Engineer: This site mixes lysines and glutamates with methionine and tryptophan, across two helices and a loop. How does an antibody satisfy the charges while covering the greasy parts?

Analyst: That is the problem posed by this XRE-family helix-turn-helix domain, from a DNA-binding transcriptional regulator of Pedobacter hartonius. Every structure and outcome here is computed, and none is measured.

Engineer: The target sequence is MNIVGHNIKKLRQKMEWNQAEVAKRLEISIPAYSKIETGITEIGLTRLFQIAQLFEVSPADILLEEQDHPEVISSDEIIRLQEELRIKDDEVIKLQQKAIELYEELVRK

The starting antibody, numbered sequentially along each chain, is VH: EVQLVQSGAEVKKPGSSVKVSCKASGYTFDDHNIHWVRQAPGQGLEWIGYIYPYDGSTKYAQKFQGRVTLTSDKSTSTAYMELSSLRSEDTAVYYCARRSDDTPGFAVWGQGTTVTVSS VL: DIQMTQSPSSLSASVGDRVTITCRASEHISDDLSWYQQKPGKVPKLLIYNADSLAEGVPSRFSGSGSGTDFTLTISSLQPEDVATYYCQHKKYPPRTFGQGTRLEIK

Predicted starting complex, target first:
Amino acid sequence: MNIVGHNIKKLRQKMEWNQAEVAKRLEISIPAYSKIETGITEIGLTRLFQIAQLFEVSPADILLEEQDHPEVISSDEIIRLQEELRIKDDEVIKLQQKAIELYEELVRK
Amino acid sequence: EVQLVQSGAEVKKPGSSVKVSCKASGYTFDDHNIHWVRQAPGQGLEWIGYIYPYDGSTKYAQKFQGRVTLTSDKSTSTAYMELSSLRSEDTAVYYCARRSDDTPGFAVWGQGTTVTVSS
Amino acid sequence: DIQMTQSPSSLSASVGDRVTITCRASEHISDDLSWYQQKPGKVPKLLIYNADSLAEGVPSRFSGSGSGTDFTLTISSLQPEDVATYYCQHKKYPPRTFGQGTRLEIK
Repeated sequence: MNIVGHNIKKLRQKMEWNQAEVAKRLEISIPAYSKIETGITEIGLTRLFQIAQLFEVSPADILLEEQDHPEVISSDEIIRLQEELRIKDDEVIKLQQKAIELYEELVRK
Repeated sequence: EVQLVQSGAEVKKPGSSVKVSCKASGYTFDDHNIHWVRQAPGQGLEWIGYIYPYDGSTKYAQKFQGRVTLTSDKSTSTAYMELSSLRSEDTAVYYCARRSDDTPGFAVWGQGTTVTVSS
Repeated sequence: DIQMTQSPSSLSASVGDRVTITCRASEHISDDLSWYQQKPGKVPKLLIYNADSLAEGVPSRFSGSGSGTDFTLTISSLQPEDVATYYCQHKKYPPRTFGQGTRLEIK
């Protein structure tokens, strides 16, 4: 559930560090660090930047589901996705209208 | 309980490719890098590279850059090393290895795969 | 890349002797060094990690020391089963290079 804690854990595992090694470098206790990875403790911006610097990544790598988005979305792709979204919204509206019509037919009978 | 089991011996001709497998068990495959090390007959250990199965990222020693490809298959918990454009100097035992959870360094090794490159 | 140079490349010693093998890194690696033992026909076995910590199951006659660039593996009293080749390896950053090995024999 907690994307930030999960991403931090995966960065640690890639570095082949245990929790004690990260806790030492962040100057916090091992239990405090463990709570960051499990999502029990939410981190602030200062801590986010410290962790990003420690692992030599951007804060976005910690905040985002990088594994689910392997490519960069271009301006043209954004425009295309916006149009596709608009089309789907129209479809939802049409289906909702049809459902209302069908419901009204059942009630008259 | 943690085990790395490698594919069997291979005999290859120069210029061909070889793909060695390393099946992992006893732990969560995504959580640990798999390292590859080789040892030519009568020679020392030579680090080839690693793969991190969670995201597929790899790192290779400069000597192997361009000829080695490390991949993994999460569904079978198996890592693969492919070495292309084989030469007689590539004749070696190829190992996969990983660190243990508590101990830095390679505490877990596969049994080794002998690759022989000969005409 | 960090180069690891072991010395000597081979040596012979008698049972009971104190044996010393050295490893020098081409740049500072703190205590990010491991030692491995490889007996003939066997896979390598981790002996020492973090320069001076014994891996599980390793006899207490093995010890490691050093920091920075110069490291030492010591066998306090050589036993017949210690015939092997010994390798150092750094873990500071990839490539995680090995030393060229030190072959140890009994006189």

What does heavy D30E in CDR-H1 do?

Analyst: It scores level with the start. Aspartate and glutamate both just graze target Lys10, so the extra reach finds no new partner.

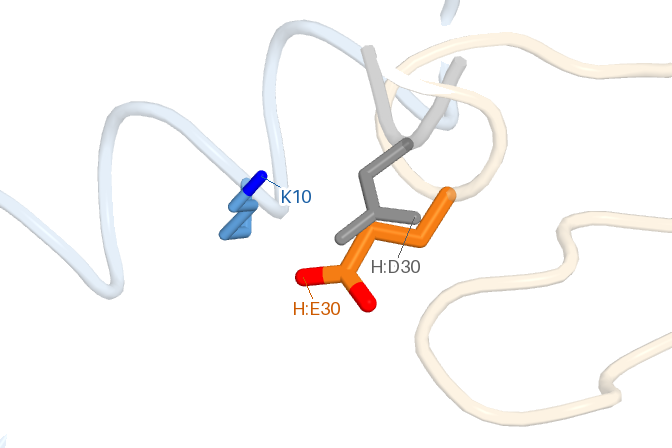
Heavy D30E beside target Lys10, with the old side chain gray, the new one orange and target residues blue. Here and below, any dashes link polar atoms that lie close in one sampled model; only those that persist from model to model count as bonds in the text.

Engineer: And heavy N33Y, in the same loop?

Analyst: That scores far below the start. Heavy Asn33 hydrogen-bonds to the target's Lys14 backbone and to Glu16, which it also rests against. With tyrosine, no reliable binding arrangement emerges, perhaps because the ring cannot fit there.

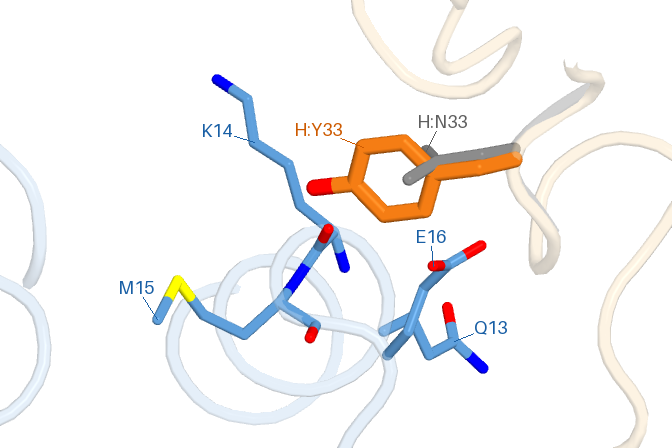
Heavy N33Y, overlaid on the earlier pose, with target Gln13, Lys14, Met15 and Glu16.

Engineer: What about heavy D101S in CDR-H3?

Analyst: The score holds steady. Neither residue keeps contact with the target. Heavy Ser57 loses its hydrogen bond to target Lys14, at no evident cost.

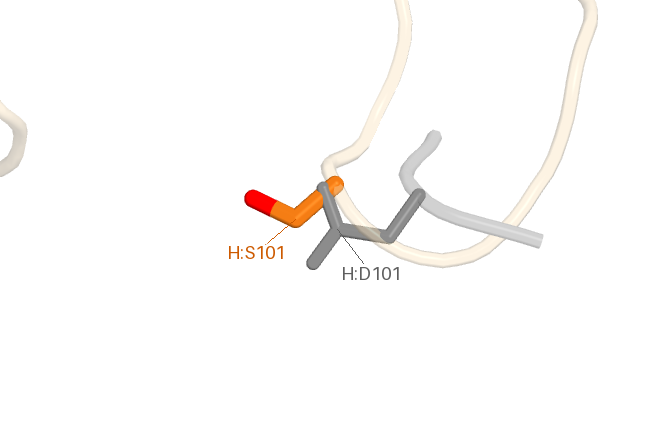
Heavy D101S, with no target residue close enough to show.

Engineer: How does heavy H35Y in CDR-H1 fare?

Analyst: Far below the start. The histidine touches and hydrogen-bonds to target Glu16, while the tyrosine variant cannot be placed with confidence. The longer side chain probably crowds that glutamate.

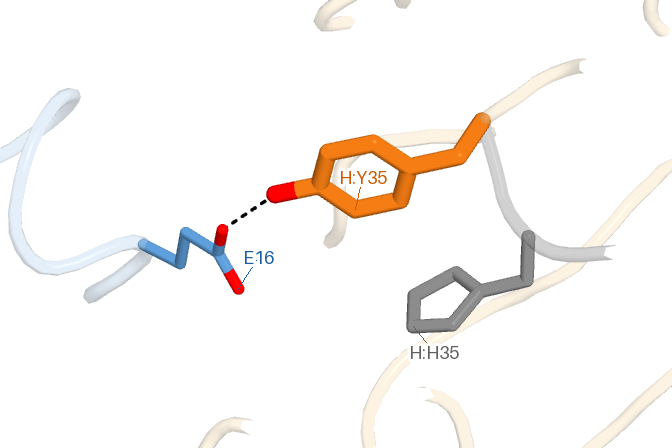
Heavy H35Y with target Glu16.

Engineer: Suppose we take heavy S57E in CDR-H2.

Analyst: It scores about the same. Serine's hydrogen bond to target Lys14 gives way to packing and a salt bridge. Heavy Asp55 already pairs with that lysine, so another acid may add little.

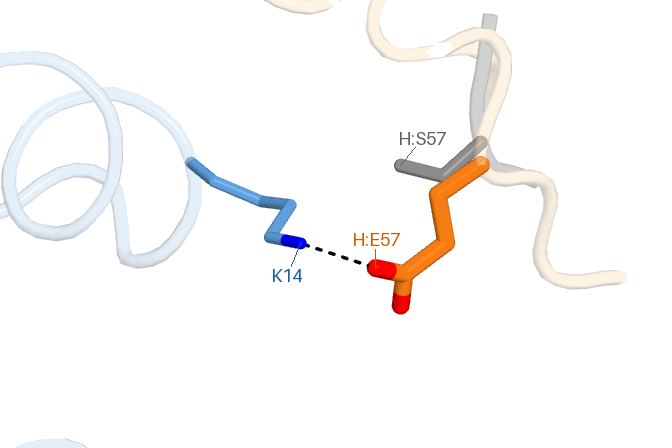
Heavy S57E with target Lys14.

Engineer: And heavy Y52F, also in CDR-H2?

Analyst: This scores above the start and becomes the running best. Tyrosine lies against target Lys10, Gln13 and Lys14, hydrogen-bonding to Gln13 and the Lys10 backbone. Phenylalanine drops those bonds but keeps the packing. The ring against the side chains' carbon stems seems to be what matters, and the hydroxyl may not repay the cost of shedding water.

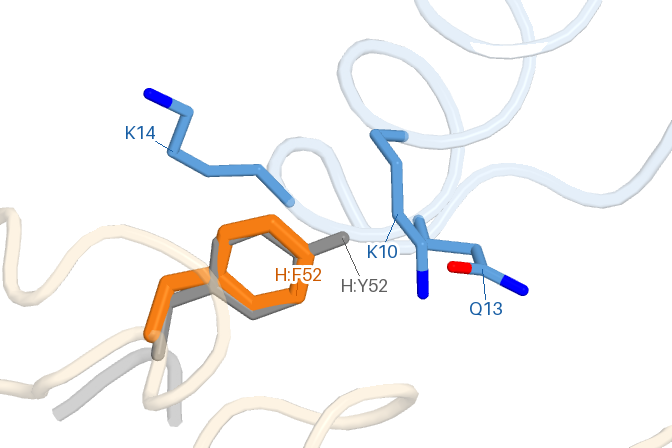
Heavy Y52F with target Lys10, Gln13 and Lys14.

Engineer: What comes of light Y93G in CDR-L3?

Analyst: It ties with the running best, so tyrosine stays. Neither residue has a lasting target contact in this design.

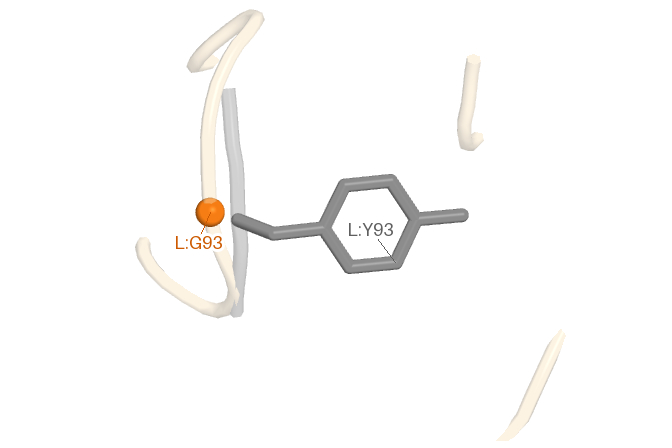
Light Y93G, with the old binder overlaid on the new pose and no target residue nearby.

Engineer: How about heavy F52E?

Analyst: It scores far below the running best. The ring's packing on target Lys10, Gln13 and Lys14 is replaced by no dependable pose. Despite the nearby lysines, this spot appears to need a nonpolar face more than a charge.

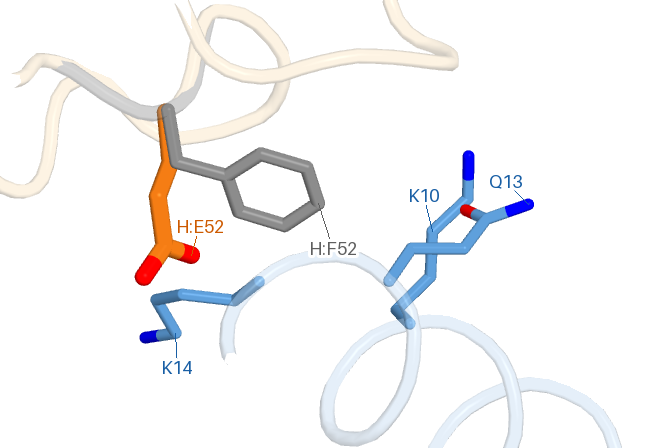
Heavy F52E, overlaid on the earlier pose, with target Lys10, Gln13 and Lys14.

Engineer: Take heavy Y54Q, further along CDR-H2.

Analyst: The score falls far below the running best. Tyrosine hydrogen-bonds to target His6 and leans on His6 and Lys10. Glutamine leaves the complex uncertain, presumably because an amide cannot replace that broad surface.

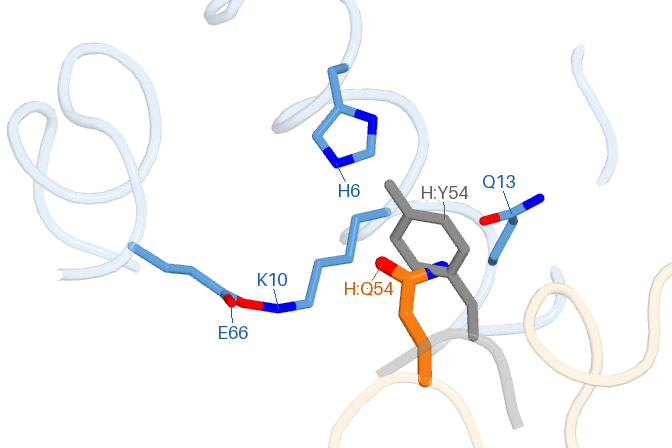
Heavy Y54Q with target His6, Lys10, Gln13 and Glu66.

Engineer: What does light P95I in CDR-L3 do?

Analyst: It scores above the running best and is carried forward. Neither proline nor isoleucine holds a target contact, but the pose shifts and light Tyr93 settles against target Met15. The benefit looks indirect, possibly from releasing proline's constraint on the loop.

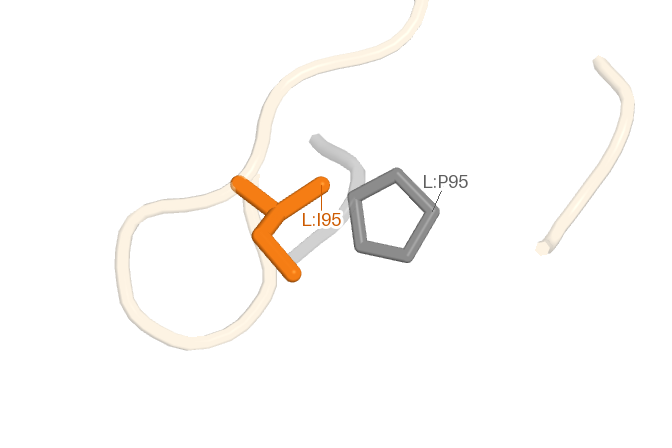
Light P95I, with no target residue close enough to show.

Engineer: And heavy Y54N?

Analyst: Far below the running best. Asparagine still touches target Lys10 but loses tyrosine's packing and hydrogen bond with His6. The pose moves, and heavy Asp31 loses its salt bridge to Lys10. Both amides thus suggest that the ring steadies this edge.

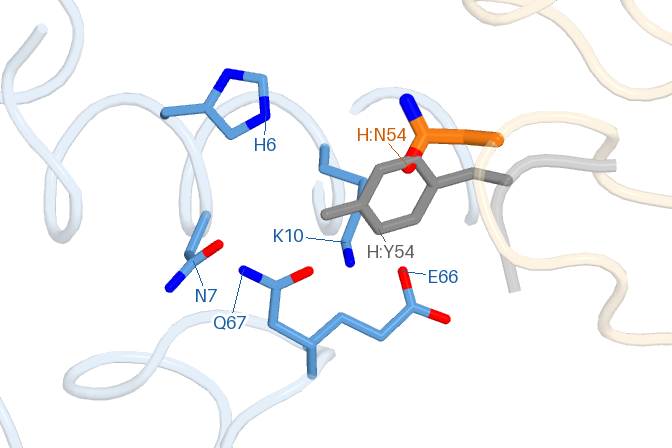
Heavy Y54N with target His6, Asn7, Lys10, Glu66 and Gln67.

Engineer: What about light Y93G, now with light Ile95 present?

Analyst: This time it scores above the running best and is kept. Tyrosine lies on target Met15, whereas glycine only skims Met15 and Glu16. However, light Pro94 now packs against Met15, and light Lys91 against Glu16. Removing the ring plausibly lets its neighbors approach. The same replacement makes no difference earlier, so context matters.

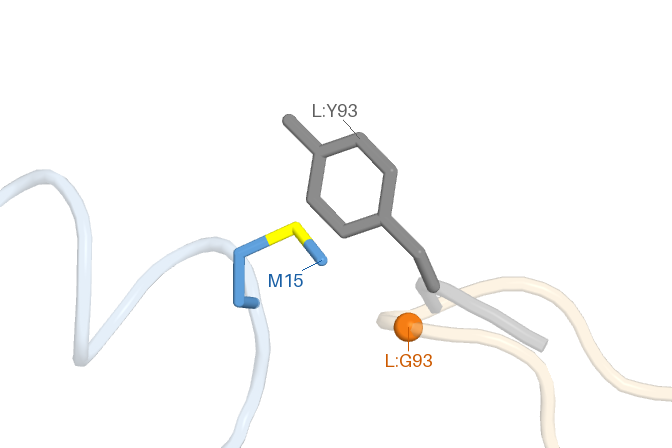
Light Y93G, with the old binder overlaid on the new pose, beside target Met15.

Engineer: How does light K91Y in that loop fare?

Analyst: It scores below the running best. Lysine hydrogen-bonds to the backbone of target Met15 and Glu16 and lies along Glu16. Tyrosine keeps no steady contact, the pose shifts, and light Pro94 leaves Met15. A flexible amine likely suits those backbone oxygens better.

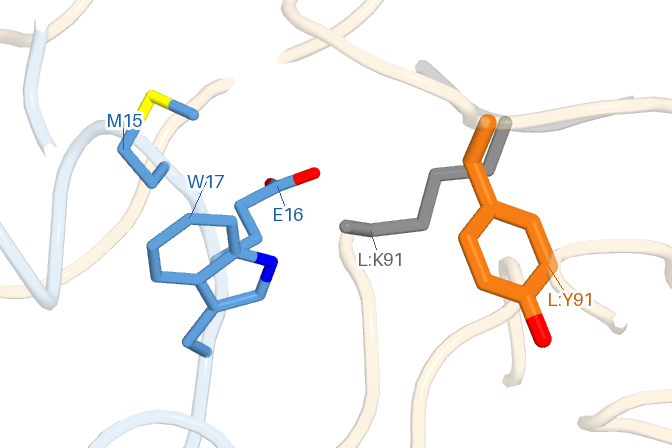
Light K91Y with target Met15, Glu16 and Trp17.

Engineer: And light K91R?

Analyst: That also lands below the running best. Arginine trades lysine's contacts for a salt bridge to target Glu21. As the pose moves, light Pro94 loses Met15 and heavy Asp30 loses a backbone hydrogen bond to target Lys10. Positive charge alone is apparently insufficient without lysine's fit.

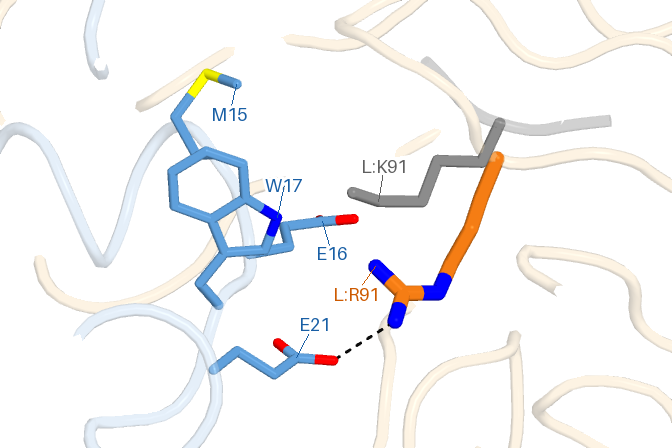
Light K91R with target Met15, Glu16, Trp17 and Glu21.

Engineer: What happens with heavy P104H in CDR-H3?

Analyst: It scores above the running best and takes its place. Proline has no stable target contact, while histidine packs against target Trp17 and Glu21 and hydrogen-bonds to Glu21. The pose shifts and heavy Arg99 loses its bond to the target's Glu16 backbone, but the newly covered surface seems to outweigh that.

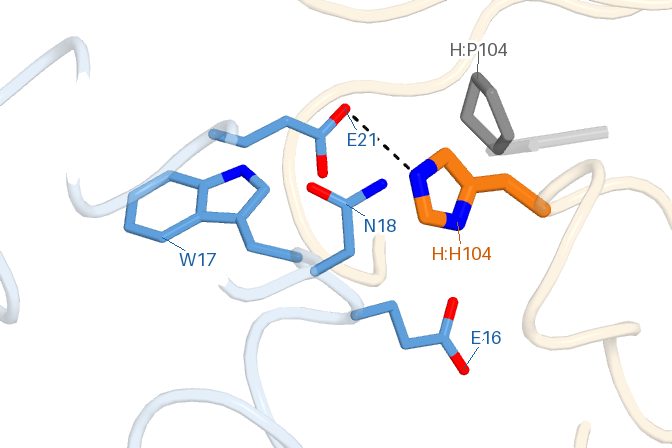
Heavy P104H with target Glu16, Trp17, Asn18 and Glu21.

Engineer: And heavy N33F?

Analyst: It scores far below the running best. Asparagine's hydrogen bonds to target Glu16 and the Lys14 backbone are beyond phenylalanine, and no trustworthy pose appears. Tyrosine fares similarly, suggesting this position needs something small and polar.

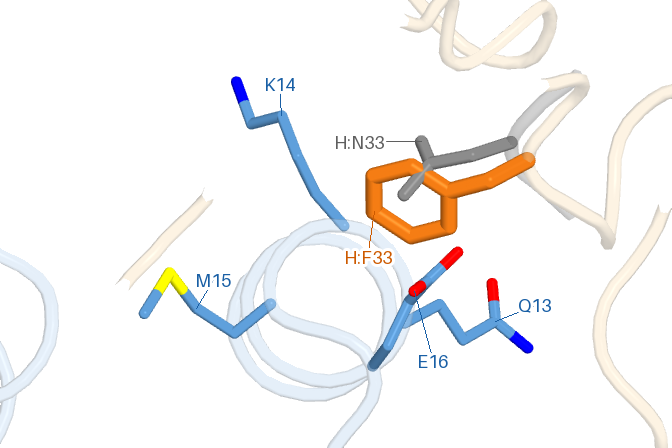
Heavy N33F, overlaid on the earlier pose, with target Gln13, Lys14, Met15 and Glu16.

Engineer: What does heavy F52Y do in this background?

Analyst: The reversal scores far below the running best. The hydrogen bonds to target Gln13 and the Lys10 backbone return, but the ring stops packing on Lys10. Heavy Asp30 loses its backbone bond to Lys10, heavy His104 comes off target Trp17, and light Lys91 no longer packs on target Glu16. Satisfying the hydroxyl may disturb the wider fit.

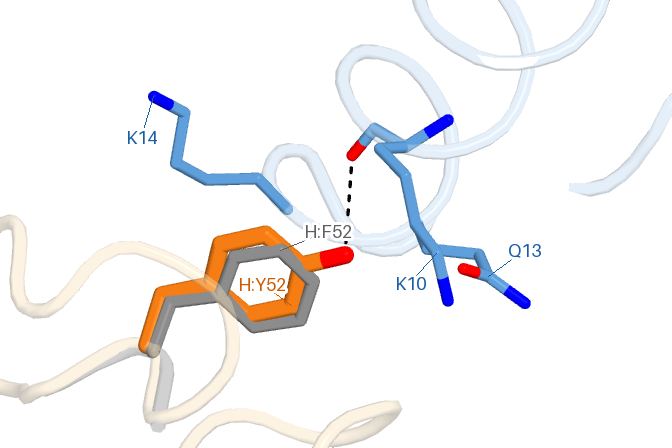
Heavy F52Y, with the old binder overlaid on the new pose, beside target Lys10, Gln13 and Lys14.

Engineer: Which design comes out best overall?

Analyst: The one carrying heavy Y52F and P104H with light P95I and Y93G. It scores far above the start, and its interface is confidently predicted.

Its sequence is VH: EVQLVQSGAEVKKPGSSVKVSCKASGYTFDDHNIHWVRQAPGQGLEWIGYIFPYDGSTKYAQKFQGRVTLTSDKSTSTAYMELSSLRSEDTAVYYCARRSDDTHGFAVWGQGTTVTVSS VL: DIQMTQSPSSLSASVGDRVTITCRASEHISDDLSWYQQKPGKVPKLLIYNADSLAEGVPSRFSGSGSGTDFTLTISSLQPEDVATYYCQHKKGPIRTFGQGTRLEIK

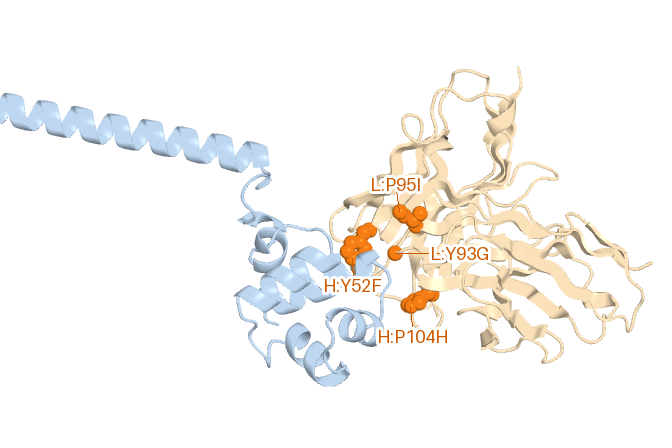
The whole final complex, with the target pale blue, the binder pale orange and side chains that differ from the start as orange spheres.

Engineer: So what does this target want from a binder?

Analyst: The predictions favor surrounding target Glu16 with polar partners: heavy Asn33 and His35 for hydrogen bonds, light Arg96 for a salt bridge, and light Lys91 for the adjoining backbone. On the target's first helix they favor aromatic packing, from heavy Phe52 without a hydroxyl and heavy Tyr54 reaching His6. Heavy Asp31 and Asp55 pair with target Lys10 and Lys14, though no step tests them.

Across the site, they favor heavy His104 against target Trp17 and Glu21, near where light Asp31, also untested, bonds to Trp17 and Arg25. Light Gly93 with Ile95 appears to let light Pro94 reach target Met15.

They argue against rings at heavy 33, tyrosine at heavy 35, glutamate or tyrosine at heavy 52, amides at heavy 54, and tyrosine or arginine at light 91. An added salt bridge or hydrogen bond does not by itself improve predicted binding, especially when packing elsewhere is lost.